# Mutating a minibinder against a Streptomyces peptidoglycan-binding protein

The target was a peptidoglycan-binding protein from Streptomyces.

Target sequence: MTTRLGLLAAAVAVITGGLSTTADASPAAATLQYGSQGYGVKCVQEAVNDWAWRTGRGWPLSVDGGFGSGTRTWVKKFQSASGVSADGVVGQQTGNSVLANLQGDSTWRHDCYDYVPSTHG

Starting binder sequence: LIEKIKAVIQEIKILKKLIKETAKKMKALTKKMKKKPGLPPRADKEKMSALKSAYNAYTALYKLDIQELIALLKALN

In silico complex, binder last:
Amino acid sequence: MTTRLGLLAAAVAVITGGLSTTADASPAAATLQYGSQGYGVKCVQEAVNDWAWRTGRGWPLSVDGGFGSGTRTWVKKFQSASGVSADGVVGQQTGNSVLANLQGDSTWRHDCYDYVPSTHG
Amino acid sequence: LIEKIKAVIQEIKILKKLIKETAKKMKALTKKMKKKPGLPPRADKEKMSALKSAYNAYTALYKLDIQELIALLKALN
Repeated sequence: MTTRLGLLAAAVAVITGGLSTTADASPAAATLQYGSQGYGVKCVQEAVNDWAWRTGRGWPLSVDGGFGSGTRTWVKKFQSASGVSADGVVGQQTGNSVLANLQGDSTWRHDCYDYVPSTHG
Repeated sequence: LIEKIKAVIQEIKILKKLIKETAKKMKALTKKMKKKPGLPPRADKEKMSALKSAYNAYTALYKLDIQELIALLKALN
């Protein structure tokens, strides 16, 4: 029956098109890097700490909202482990990994969505 | 000049003690946090962040005081 296959194909096409149009990310959130300050930097610092703890690397950063040399060093480590370019700059690709590492705390995950660059939430 | 050198030396001694005690507190808290599987509670995360901020501040001041002591000792010559 072509009707059943046609419905599946239409649903797949809508889903595939929807991936390109999903508004689950905050692509307008500013890139975070050395010298950045604010809540987005706190989000990055918390995510890096959570990742470091889960992977036996300790609790390396103060969550202070200041993107200093310590934060840049640990963002590079986080990026290397996440399979993205280890440039110390939190763009959309690194931001995806930051948000993923905040899953254990609904306050951070919810609030950080608007402050961390990403391709999708 | 001599009195300023004595004051800087005393501050260096205080900072060394604070750095050592802060590091000891961070080690103890890390051990406490490892007793439970998974991520630490929010209160422990906040305490660790505060300890790291204090450690970094004391270390920065210690380095500045060492630089000041060196400059003051050169001024004696």

All structures and effects on binding described here came from computation rather than experiment.

## The binder's loop and its flanking helices

The first design combined T30D+R42K. Binder T30, in helix 1, grazed target W53, while R42, in helix 2, formed a salt bridge with target D105. With T30D+R42K, predicted binding weakened, and the starting binder remained the parent sequence. No reliable complex emerged. A carboxylate beside the tryptophan may have been unfavorable, but the two effects could not be separated.

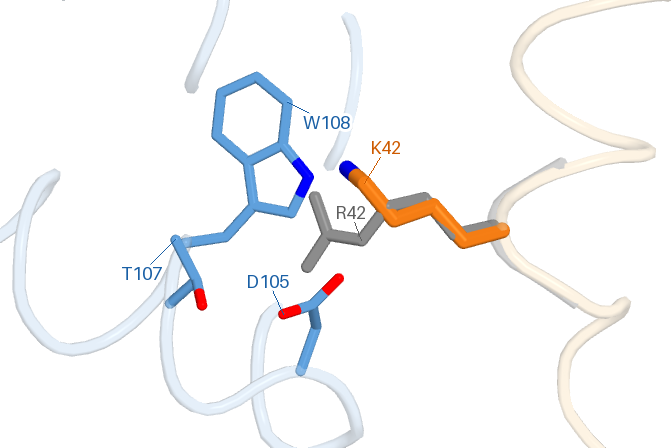
R42K overlaid on the parent pose near target D105, T107 and W108, with the old side chain gray, the new one orange and target residues blue. The close-ups each come from a single predicted structure, whose polar contacts are dashed; the discussion ignores those that don't recur across predictions.

L39N+R42I altered the same salt-bridging arginine along with loop residue L39, which lay against target D50, W53 and R54. Checked in silico, the pair looked like a downgrade and was dropped. Its placement was uncertain; polar asparagine may have been a poor substitute for leucine's nonpolar packing.

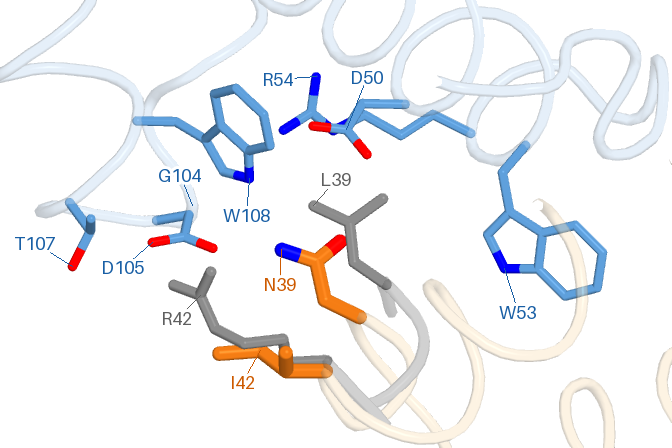
L39N+R42I overlaid on the parent pose near target D50, W53, R54 and D105.

R42M+K45V replaced both that arginine and binder K45, which paired with target E46 and D50 and rested on W59. If these mutations were made, the prediction ran, the binder would bind worse, so neither was kept. No convincing pose was found. Valine, short and uncharged, probably left the target's acidic patch without its lysine partner.

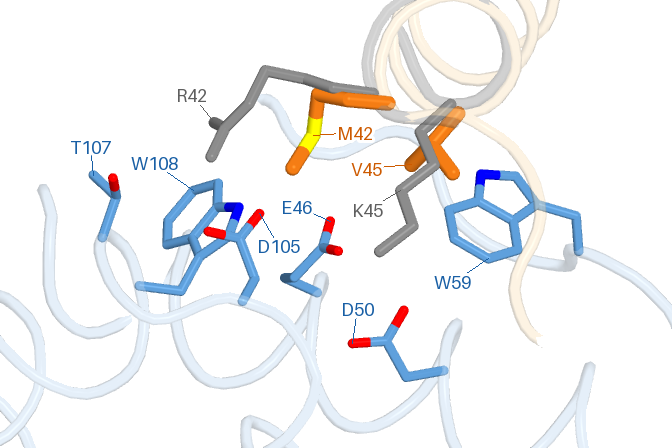
R42M+K45V overlaid on the parent pose near target E46, D50, W59 and D105.

## Helix 2 opposite target W59 and S62

M48R changed a helix 2 methionine that leaned on target W59. Following this mutation, the target was predicted to be bound worse than by the parent sequence, which was retained. The complex could not be placed reliably, but the result suggested that this side of the indole ring preferred an uncharged neighbor.

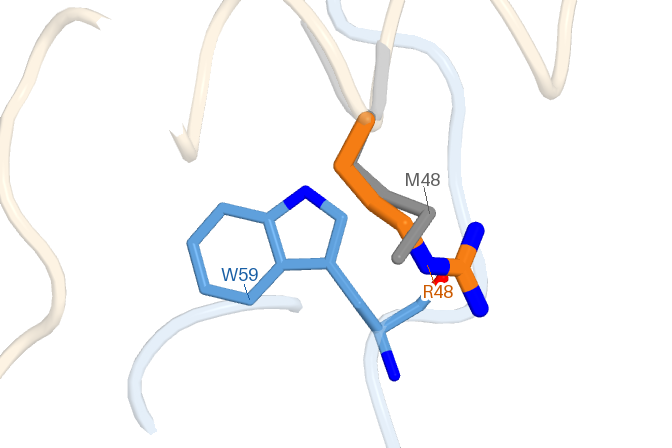
M48R overlaid on the parent pose beside target W59.

K52I replaced a lysine that hydrogen-bonded to the backbone of target W59 and touched W59, P60 and S62. Introduced into this binder, it was a predicted improvement for binding and entered the parent sequence. I52 nestled against target W59, L61 and S62. Compact hydrophobic packing apparently outweighed the lost hydrogen bond.

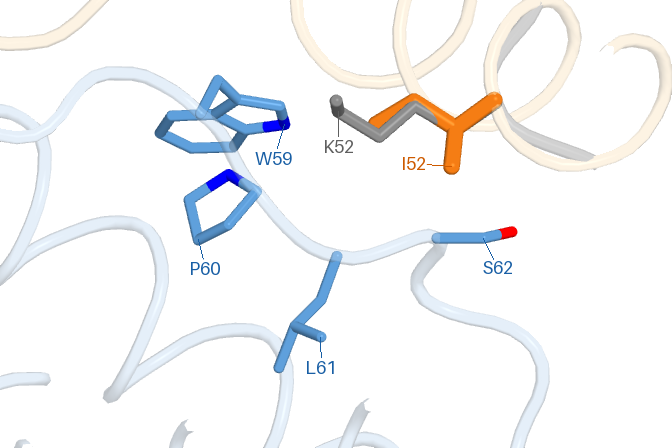
K52I near target W59, P60, L61 and S62, with the old binder overlaid on the new pose.

K45F+I52T exchanged that isoleucine and the lysine bridging target E46 and D50. It seemed that the pair left computed affinity far lower, and it was discarded. There was no trustworthy pose to inspect. Losing both charge pairing and some hydrophobic surface around target W59 was a plausible cause.

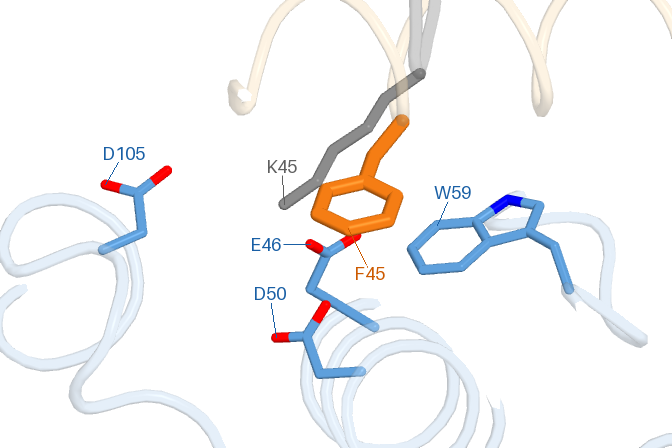
K45F with target E46, D50, W59 and D105.

A60M lay further along helix 2, where the alanine had no persistent target contact. With A60M, predicted binding held steady, and the parent sequence stood. Methionine found no lasting partner either, which probably explained the indifference.

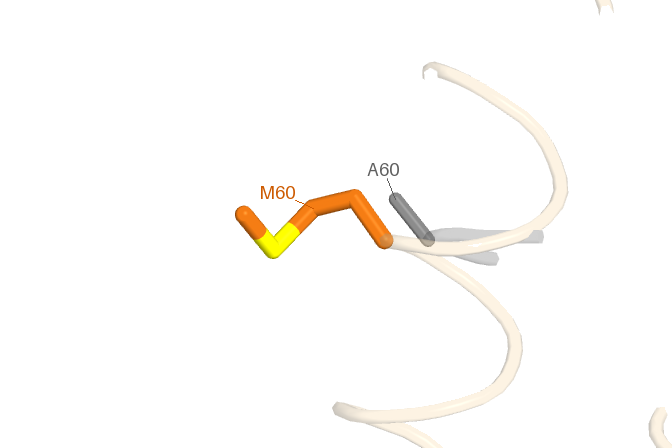
A60M, with no target residue near enough to be drawn.

In S49N+A54L, the original binder S49 hydrogen-bonded to target S62 and the backbone of V63, whereas A54 made no stable contact. Checked in silico, the design looked like an upgrade and became the parent sequence. Binder N49 kept the backbone hydrogen bond to target S62, gained a hydrogen bond to W59 and fitted against S62 and V63. L54 stayed off the interface, and binder M33 lost contact with target W59. The longer amide offered a possible explanation, although neither mutation was tested alone.

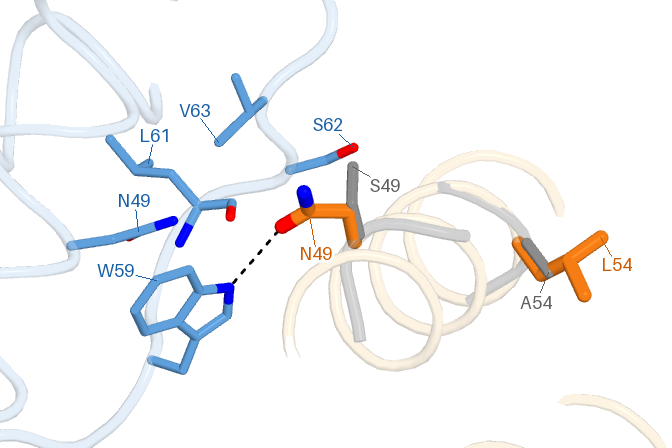
S49N+A54L with target N49, W59, L61, S62 and V63.

## Positions along both binder helices

L15A shortened a helix 1 leucine that then had no consistent target contact. If it was made, the binder was expected to bind equally well, and leucine was kept. Alanine likewise made no regular contact, suggesting that the position contributed little in this parent sequence.

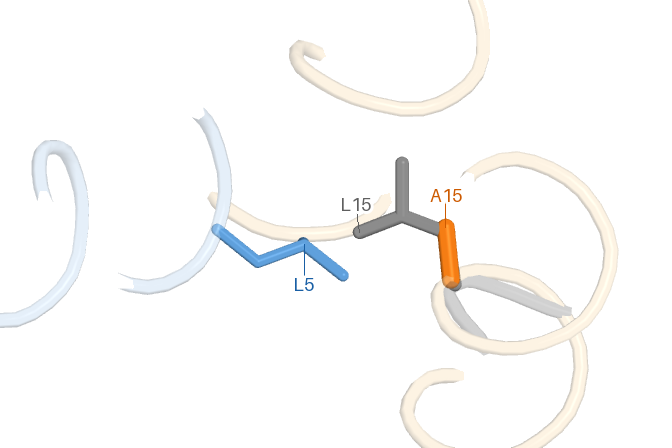
L15A near target L5, with the old binder overlaid on the new pose.

N49S+I52K restored the starting residues at two positions contacting the target's W59–V63 loop. Following these mutations, the target was predicted to be bound far worse than by the parent sequence, so they were rejected. The original hydrogen bonds returned, as did the contact between binder M33 and target W59. Because L54 was still present, the loss implied that binder N49 and I52, taken together, suited this loop much better.

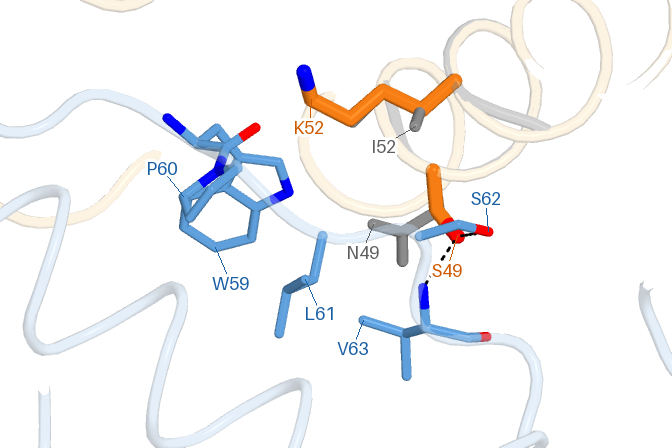
N49S+I52K near target W59, P60, L61, S62 and V63, with the old binder overlaid on the new pose.

R42E+L61T reversed the charge of the arginine paired with target D105 and replaced a helix 2 leucine that lacked a stable contact. Introduced into this binder, the pair was a computed improvement for binding and was carried forward. T61 met target R4, binder E11 and I14 reached target L5, and binder L39 traded target W53 for D105. E42 touched target T107 but sat near the like charges of E46 and D105, so its contacts did not readily explain the gain. Wider contact with the target's N-terminal helix may have outweighed that repulsion, but neither mutation could be credited separately.

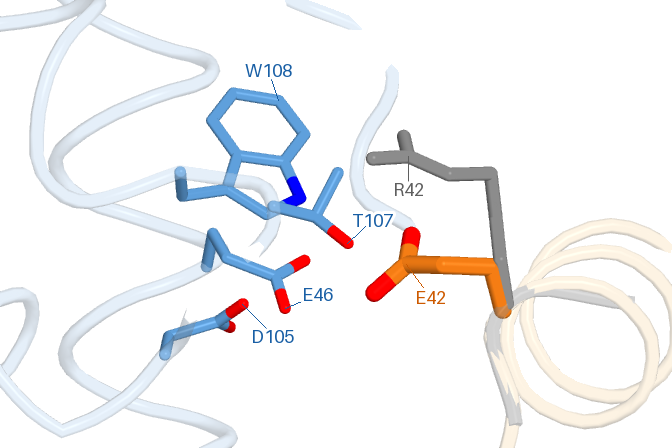
R42E near target E46, D105, T107 and W108, with the old binder overlaid on the new pose.

K45F+E68K changed two charged helix 2 residues: K45 now formed salt bridges with target E46, D50 and D105, and E68 with target R4. It seemed that these mutations left predicted affinity far lower, and they were set aside. No dependable complex was obtained. Phenylalanine presumably could not satisfy the acidic patch, while K68 may have repelled target R4.

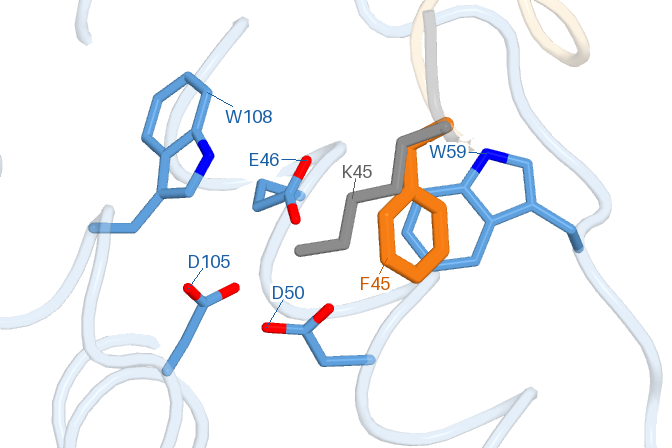
K45F overlaid on the parent pose near target E46, D50, W59, D105 and W108.

S53A+E68T replaced a serine hydrogen-bonded to target S62 and the glutamate paired with target R4. With both mutations, modelled binding held steady, and the parent sequence was unchanged. A53 only brushed target S62, while T68 hydrogen-bonded to R4. Both original interactions appeared dispensable, perhaps because threonine partly compensated.

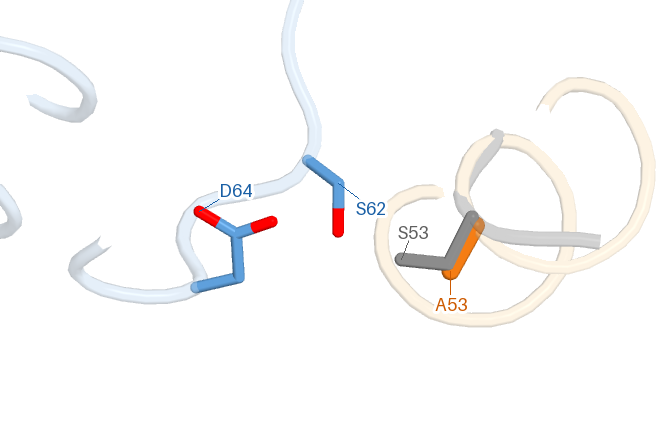
S53A with target S62 and D64.

N49Y replaced the binder asparagine that hydrogen-bonded to target W59 and S62. Checked in silico, it looked like a large downgrade and was not adopted. The binding geometry was unresolved, but tyrosine was probably too bulky for a site that accommodated serine and asparagine.

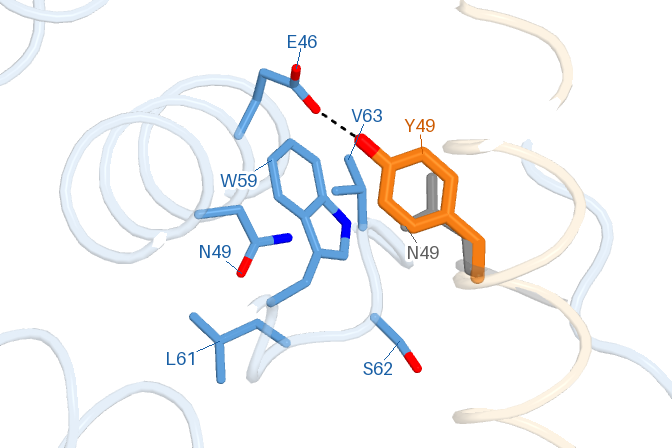
N49Y with target E46, N49, W59, L61, S62 and V63.

A7K changed a helix 1 alanine with no regular target partner. If it was made, the binder was predicted to bind about equally well, so alanine stayed. Lysine also found no partner, and binder A57 lost its contact with target L8, apparently at little cost.

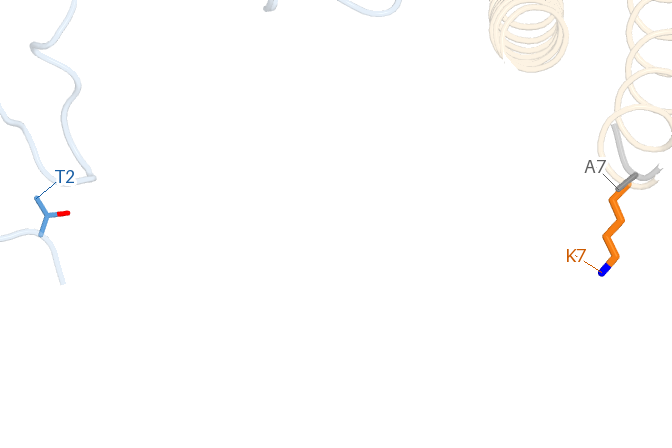
A7K near target T2.

I14W enlarged a helix 1 residue that rested against target L5. Following I14W, the target was expected to be bound worse than by the parent sequence, and isoleucine was retained. W14 made no lasting contact, binder E11 separated from target L5, and binder A57 and Y58 from target L8. The large ring may have displaced the target's N-terminal helix.

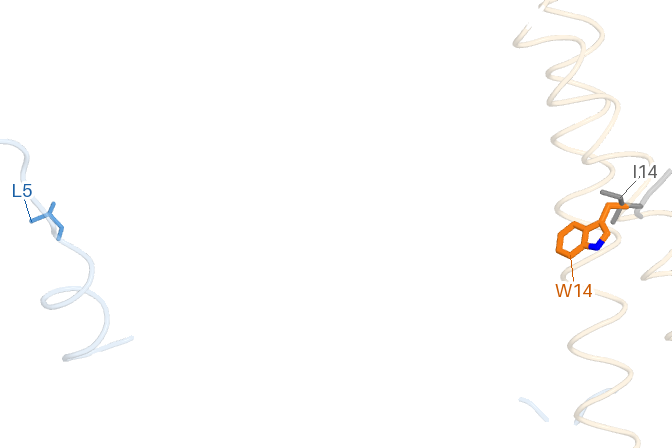
I14W near target L5.

## The interface as a whole

The best design carried R42E+S49N+K52I+A54L+L61T. It was predicted to bind far better than the starting binder, with a confidently modelled interface.

Final binder sequence: LIEKIKAVIQEIKILKKLIKETAKKMKALTKKMKKKPGLPPEADKEKMNALISLYNAYTATYKLDIQELIALLKALN

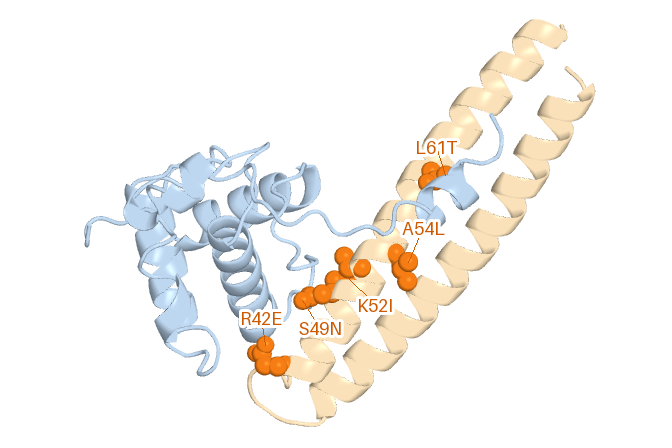
The final complex, with the target pale blue, the binder pale orange and side chains that differ from the start as orange spheres.

The predictions favored a binder that surrounded target W59 and its loop with nonpolar side chains at 48 and 52 and a modest hydrogen-bonding residue, asparagine, at 49. Nearby, binder L39 and P40 covered the region around target W53 and R54, and K45 supplied positive charge to target E46, D50 and D105. Every design lacking that lysine fared worse, although each carried another mutation. Position 42 did not require a positive charge.

At the target's N-terminal helix, the predictions favored isoleucine over tryptophan at binder position 14, against target L5. Binder L15 and Y58 added packing there, while T61, D65 and E68 met target R4. Positions 7 and 60 tolerated the mutations tried, as did 53 and 68 in S53A+E68T. The changes to avoid were positive charge at 48 or 52, large aromatic rings at 14 or 49 and, probably, loss of the lysine at 45.